Mutating a minibinder against a Streptomyces DUF4262 protein

The target is a DUF4262 domain-containing protein from Streptomyces.

Target sequence: MTTAAPVDDRLLAALAVTIQRCGHAVYADCDPLMVDPTTAYTVGFHAEERSSGYELAIIGMPPRAAARALNDVSDRLWSIPGAFLQPDMILLDVQGYTAKLRPADDSSFLVLSHALYEHKAPALQVLIADPNGFFPDDPAYSNGINGQRLL

Starting binder: MRRRLLLELPLERGRIVVIEEDEGGEVRIYAYVPASAPDALADAVVARIARDYAIRSLAFLRIRDERGRPYTLYILRGTRRPR

Computed backbone of the complex, before any changes:
């Protein structure tokens, strides 16, 4: 005997087809009108060769800005022959910011990516430096973007 | 499931197209926005959608049309707002 739950897989199906043809998506659980920090992450990026198996995530930006920042990181890998994403990389001028790629302690927040691929991938969090060059994981961090929780 | 066109706006290079898919209790909205469109216009499209729909999530995909022109596809999920 099987208990059926209402499950709508149409978003997953649309994403799967489009990602296969066009590359990864960026996803956010947020109200697009909000000015408050939100978590955004890539879906399908971990399957791209130069990702080193990671999805990327960012907290503290509106959704469109987050998508531009995550795509900026991914685009740099493809512009440099032989470049692969590495933990703790520092990238200059990501949408005007200095960024560091910190391994997330727990990638369970990647709900849509894990549902689509039916496995877990690790994540690198894109941390944005404050004006003095300190990142949120540094005690000296003080005046940067609000709401950059460590994942 | 029902589909309907919410917006079609011709631009110099491409067009903005917004399509609603209604699934009974939730809607999905596909907004095709040329990558060349100004940020303010892209923001205005999303804001217009959010006035009529309580949106709970977005996905962004970079796609190309049949002529190779770059677009951002927005997939928004939510419910219709009352009124």
């Amino acid at each position: 005997m099987t208990t059926a739950a209402p499950v709508d897989d149409r978003l997953l199906a649309a994403l799967a087809v489009t990602i296969q043809r066009c590359g990864h998506a960026v996803y956010a659980d947020c109200d697009p009108l909000m000015v408050d920090p939100t978590t955004a992450y890539t879906v399908g990026f971990h399957a791209e060769e130069r990702s080193s198996g990671y999805e990327l995530a960012i907290i503290g930006m509106p959704p469109r800005a987050a998508a531009r920042a995550l795509n900026d990181v991914s685009d740099r890998l493809w512009s440099i022959p032989g470049a692969f994403l590495q933990p703790d990389m520092i990238l200059l001028d990501v949408q005007g910011y200095t960024a560091k790629l910190r391994p997330a302690d727990d990638s369970s927040f990647l709900v849509l990516s894990h549902a689509l691929y039916e496995h877990k991938a690790p994540a690198l969090q894109v941390l944005i430096a404050d004006p003095n060059g300190f990142f949120p994981d540094d005690p000296a961090y003080s005046n940067g973007i609000n709401g950059q929780r460590l994942l | 499931m029902r589909r309907r066109l919410l917006l079609e706006l011709p631009l110099e290079r491409g067009r903005i197209v917004v399509i609603e898919e209604d699934e009974g209790g939730e809607v999905r909205i596909y907004a095709y926005v040329p990558a060349s469109a100004p940020d303010a216009l892209a923001d205005a499209v999303v804001a217009r959608i959010a006035r009529d729909y309580a949106i709970r999530s977005l996905a962004f995909l970079r796609i190309r049309d049949e002529r190779g022109r770059p677009y951002t596809l927005y997939i928004l999920r939510g419910t219709r707002r009352p009124r």

All structures and outcomes here are computed, not measured, with each verdict drawn from scoring a predicted interface.

Step 1 makes A54D in the starting binder, our first reference. Ala54, on strand 4, has no steady target contact. The mutation is predicted to be strongly deleterious, and the variant cannot be placed reliably on the target, so contacts offer no explanation.

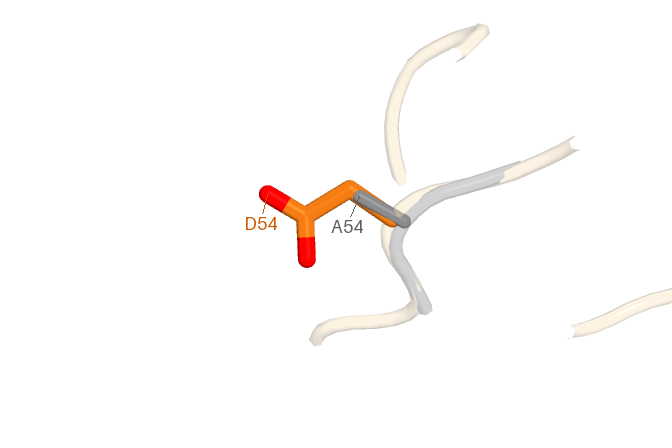
A54D overlaid on the reference pose, with the old side chain gray, the new one orange, and no target residue (blue in other close-ups) near enough to draw. These views use one predicted model apiece and draw its polar contacts as dashes; the text follows the consensus of the predictions, so the two can differ.

Step 2 is L58P. On strand 4, Leu58 makes a backbone hydrogen bond with target Ala28 and rests against Pro32. Predicted affinity falls sharply, and no reliable pose emerges. Proline lacks an amide hydrogen, so it probably disrupts the pairing between binder and target strands.

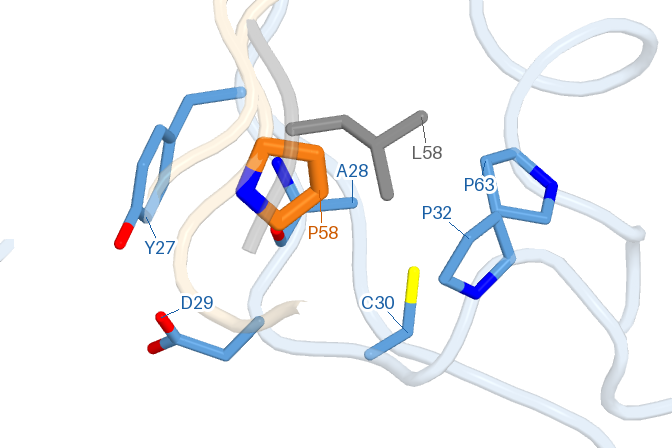
L58P overlaid on the reference pose, near target Ala28, Pro32 and Pro63.

Step 3, D39G, changes a helix 1 aspartate that holds target Arg64 by a salt bridge, a backbone hydrogen bond and packing. It is computed to be highly unfavorable. Glycine only grazes Arg64, suggesting that the charge pairing matters, though the helix may also loosen.

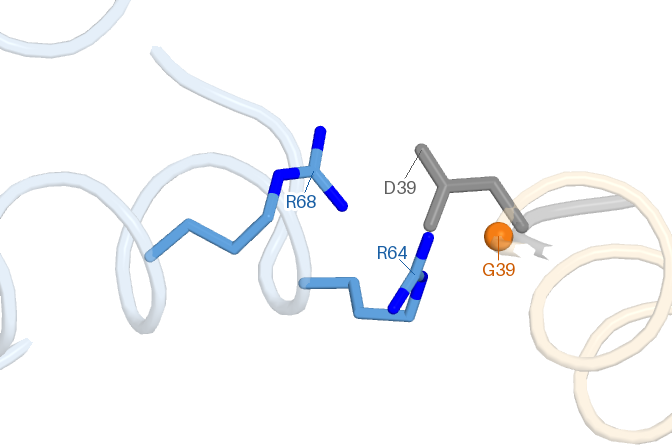
D39G with target Arg64 and Arg68.

Step 4 tries R28V on strand 3. Arg28 forms a salt bridge with target Asp8 and lies against Leu11 and the like-charged Arg10. The variant is far inferior by the score. Valine keeps no steady contact, so arginine's reach and charge apparently outweigh any repulsion.

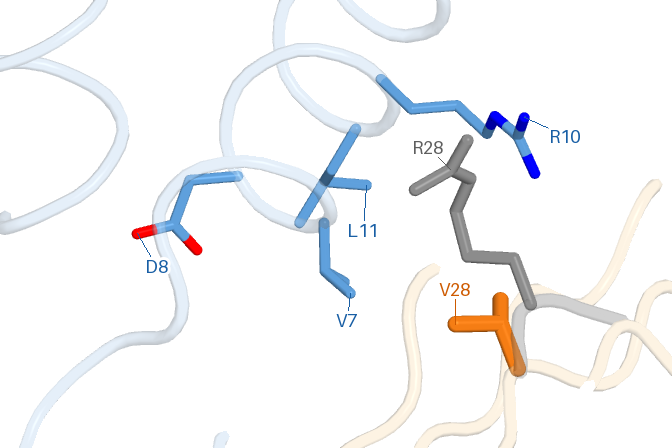
R28V with target Asp8, Arg10 and Leu11.

Step 5 is F60D. Phe60, on strand 4, pairs its backbone with target Val26 and touches Val26, Pro63, Arg64 and Ala67. The mutation is predicted to be beneficial and enters the reference. Asp60 retains the backbone bond and the Ala67 contact. Elsewhere, binder Glu21 and Tyr30 engage target Arg10, and binder Asp43 pairs with target Arg68. A negative charge may suit this arginine-rich neighborhood, although Asp60 forms no salt bridge itself.

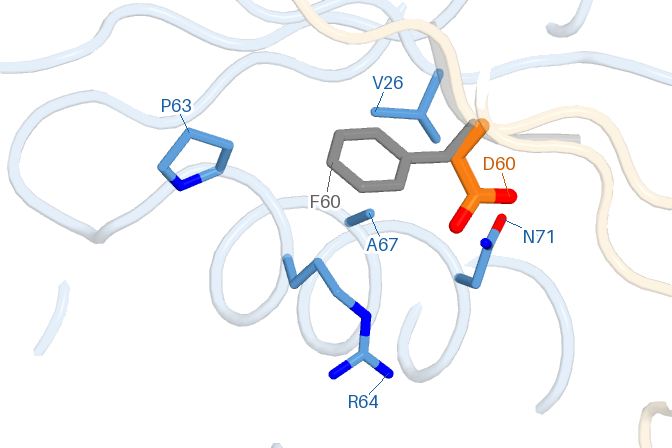
F60D with target Val26, Pro63, Arg64 and Ala67.

Step 6, S57F, replaces a strand 4 serine that sits against target Tyr27. It is predicted to weaken binding greatly. Phe57 loses that contact and only brushes target Ala28, Asp29 and Cys30, perhaps because the ring cannot fit where serine does.

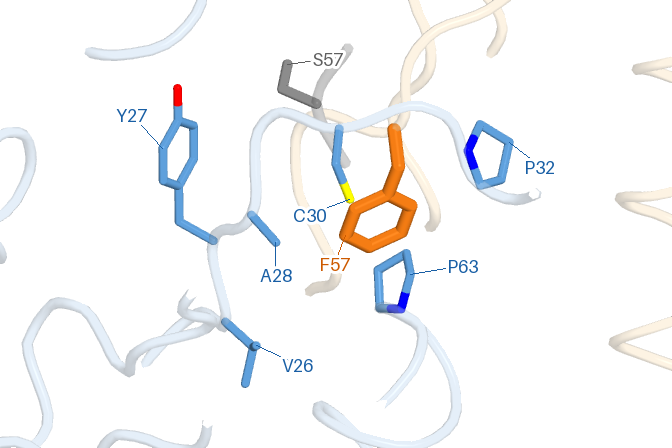
S57F with target Tyr27, Ala28 and Cys30.

Step 7 is L58F. In the current reference, Leu58 bonds to the backbone of target Ala28 and leans on Pro63. Predicted affinity rises, and L58F joins F60D in the reference. Phe58 keeps the backbone bond while contacting target Ala28, Pro63 and Arg64. The ring probably fills this patch more fully and, unlike proline, preserves strand pairing.

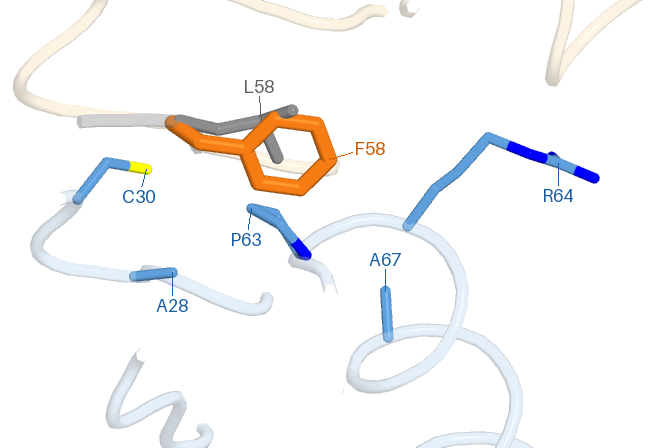
L58F with target Ala28, Pro63 and Arg64.

Step 8 makes D60Q, where Asp60 pairs with the backbone of target Val26 and touches Ala67. The result is computed to be very unfavorable. Gln60 keeps both interactions and adds a hydrogen bond to target Asn71, but binder Glu21, Arg28 and Tyr30 lose contacts with target Arg10. The new bond seemingly cannot make up for these losses or the missing charge.

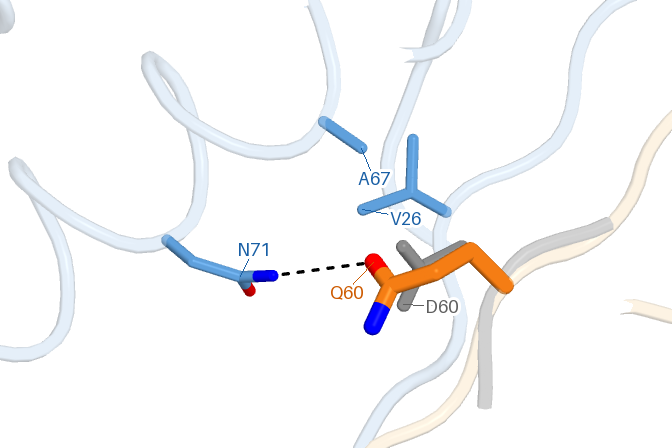
D60Q with target Val26, Ala67 and Asn71.

Step 9, D60N, swaps the same aspartate, beside target Val26 and Ala67, for an uncharged residue of similar shape. Predicted affinity falls steeply. Local contacts persist, but binder Asp39 loses its salt bridge to target Arg64, and binder Tyr30 its bond to Arg10. With size nearly constant, charge is the likely difference.

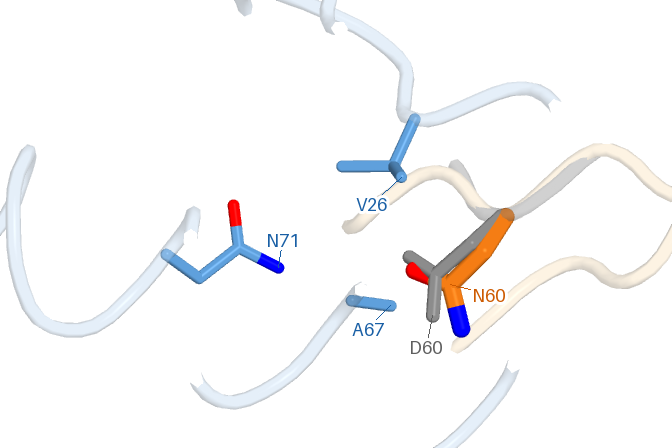
D60N with target Val26, Ala67 and Asn71.

Step 10, D60E, lengthens the acid next to target Val26 and Ala67. By the score, it is markedly inferior. Glu60 keeps the backbone bond but leaves Ala67, and the salt bridges from binder Glu21 and Asp39 disappear. Taken together, the variants suggest that this position needs a side chain both short and negative.

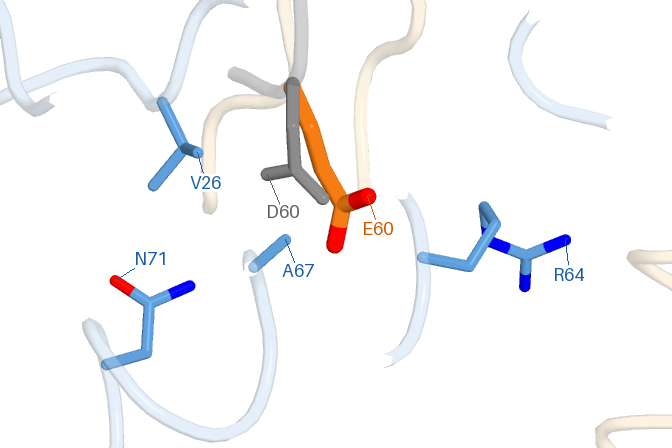
D60E with target Val26, Arg64, Ala67 and Asn71.

Step 11 is L61S. Leu61 extends from strand 4 onto Leu15 and Thr18 of a target helix. The mutation is predicted to be severely deleterious. Serine touches target Ala25 instead, and is probably too small and polar to cover the helix's hydrophobic face.

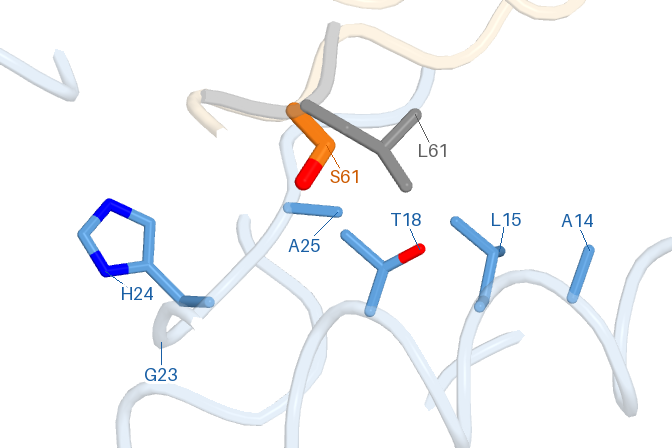
L61S with target Leu15, Thr18 and Ala25.

Step 12, R81W, alters a loop arginine near the binder's C terminus that only skims target Pro32 and Met34. It is predicted to strengthen binding, and the reference now carries F60D, L58F and R81W. Trp81 lies against target Pro32 and Leu33, while binder Asp39 takes over from Asp43 in pairing with target Arg68. The broad indole ring plausibly suits this nonpolar loop better than a charged group does.

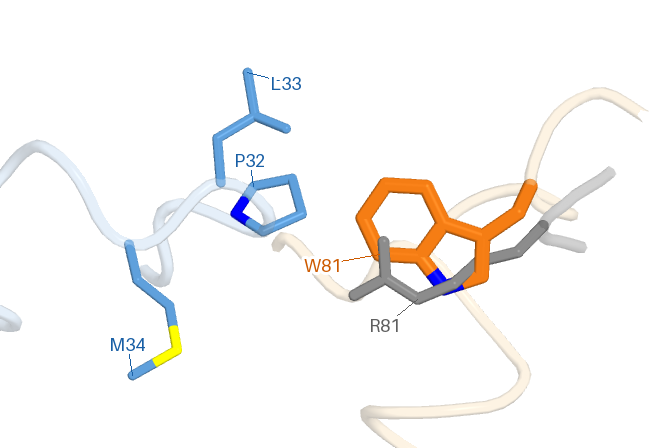
R81W with target Pro32, Leu33 and Met34.

Step 13 applies A54D to this newer reference, in which Ala54 contacts target Pro32. It is computed to be strongly unfavorable. Asp54 hardly reaches Pro32, and binder Asp39 loses its bonds to target Arg64. A charge beside a nonpolar loop may be costly, which could also account for step 1.

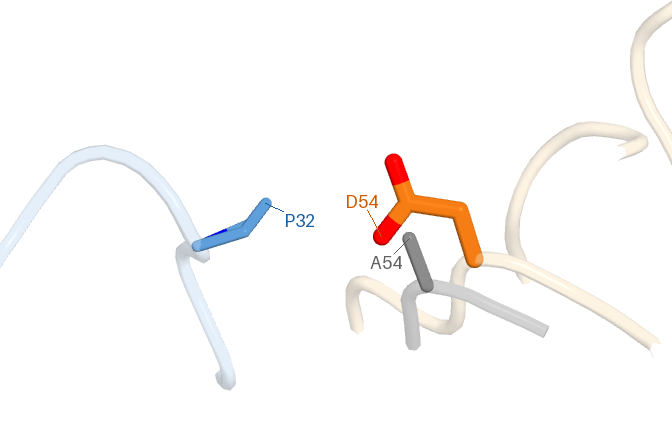
A54D with target Pro32.

Step 14 is R62D. Arg62, on strand 4, runs along target Asn71 and forms a salt bridge with Asp75. Predicted affinity falls a long way, leaving no trustworthy pose. The reversal presumably turns attraction to Asp75 into repulsion.

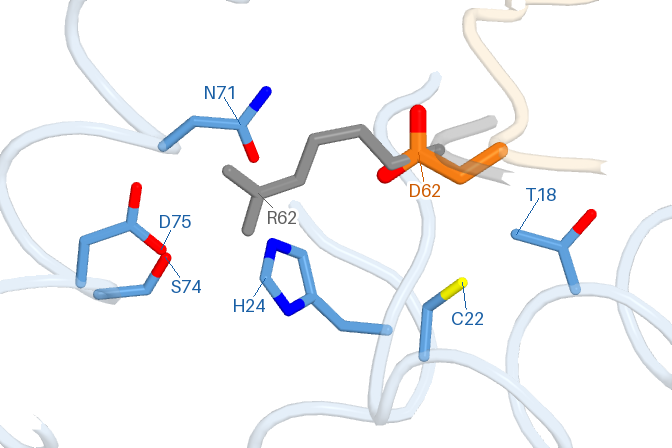
R62D with target Asn71, Ser74 and Asp75.

Step 15, E21D, shortens the strand 2 glutamate that pairs with target Arg10. The mutation is predicted to be neutral and is not carried forward. Asp21 makes the same salt bridge, so charge seems to matter more than length here.

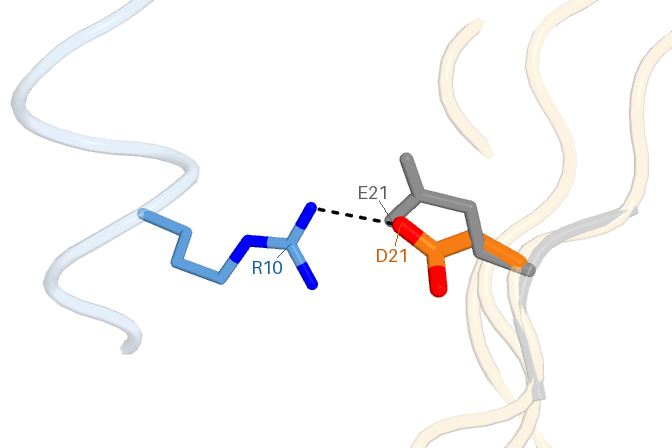
E21D with target Arg10.

Step 16 makes A59V on strand 4, where Ala59 has only glancing contact with target Leu11, Val26 and Tyr27. Predicted affinity is essentially unchanged, and the reference stays. Val59 meets target Leu11 as binder Ile75 loses it, so the mutation may simply trade one contact for another.

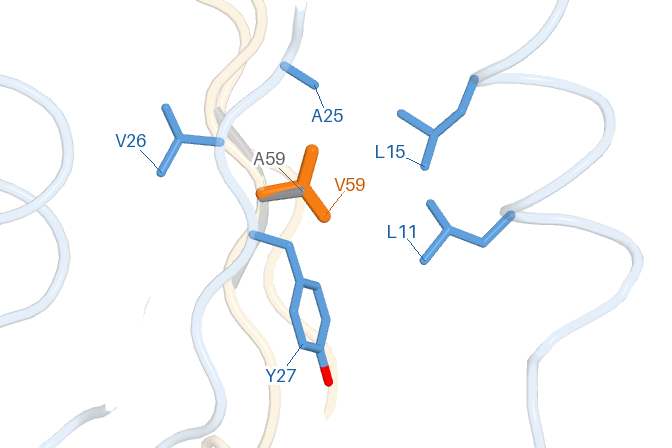
A59V with target Leu11, Val26 and Tyr27.

Step 17, R62Y, puts an aromatic ring in place of the arginine that contacts target Asn71 and Asp75. It is predicted to weaken binding drastically, and the complex has no dependable pose. Tyrosine is uncharged, so losing arginine's salt bridge and reach may be damaging even without repulsion.

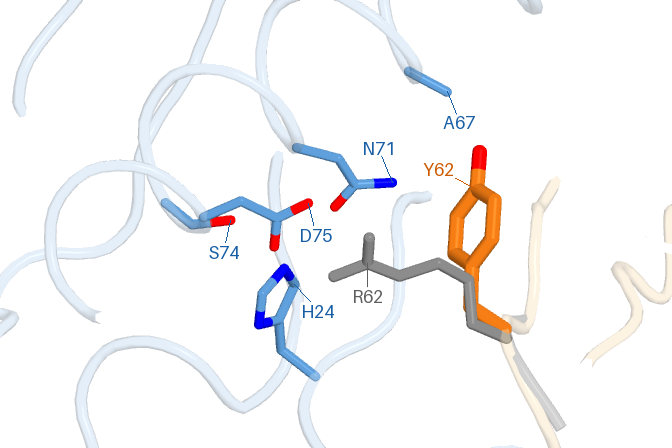
R62Y overlaid on the reference pose, near target Asn71, Ser74 and Asp75.

The best design is the reference from step 12, with F60D, L58F and R81W. It is far superior to the start by the score, and its interface is predicted with confidence.

Final sequence: MRRRLLLELPLERGRIVVIEEDEGGEVRIYAYVPASAPDALADAVVARIARDYAIRSFADLRIRDERGRPYTLYILRGTRWPR

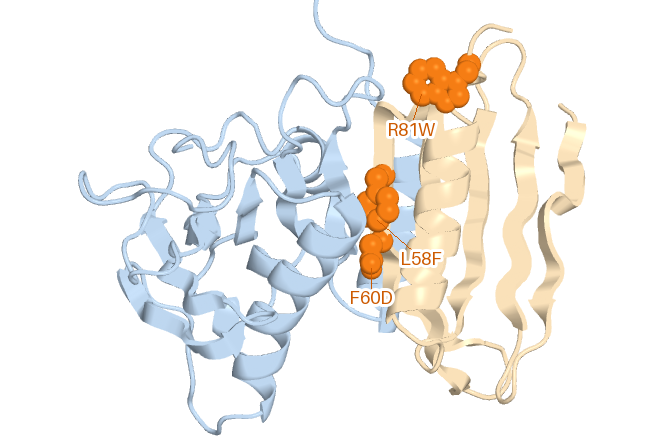
The final complex, with the target pale blue, the binder pale orange and the mutated side chains as orange spheres.

The predictions favor a binder whose strand 4 pairs through positions 56, 58 and 60 with the backbone of target Cys30, Ala28 and Val26. Along that strand they prefer small, uncharged residues at 54 and 57, phenylalanine at 58, aspartate specifically at 60, leucine at 61 against the target helix, and arginine at 62 facing target Asp75. Position 59 accepts alanine or valine.

Around the strand, they favor tryptophan at 81 over target Pro32 and Leu33, along with complementary charges: either acid at 21 for target Arg10, arginine at 28 for target Asp8, and aspartate at 39 for target Arg64 and Arg68. They argue against proline at 58, an acid at 54, a bulky ring at 57, a small polar residue at 61, and removal of the salt bridges at 28, 39 or 62.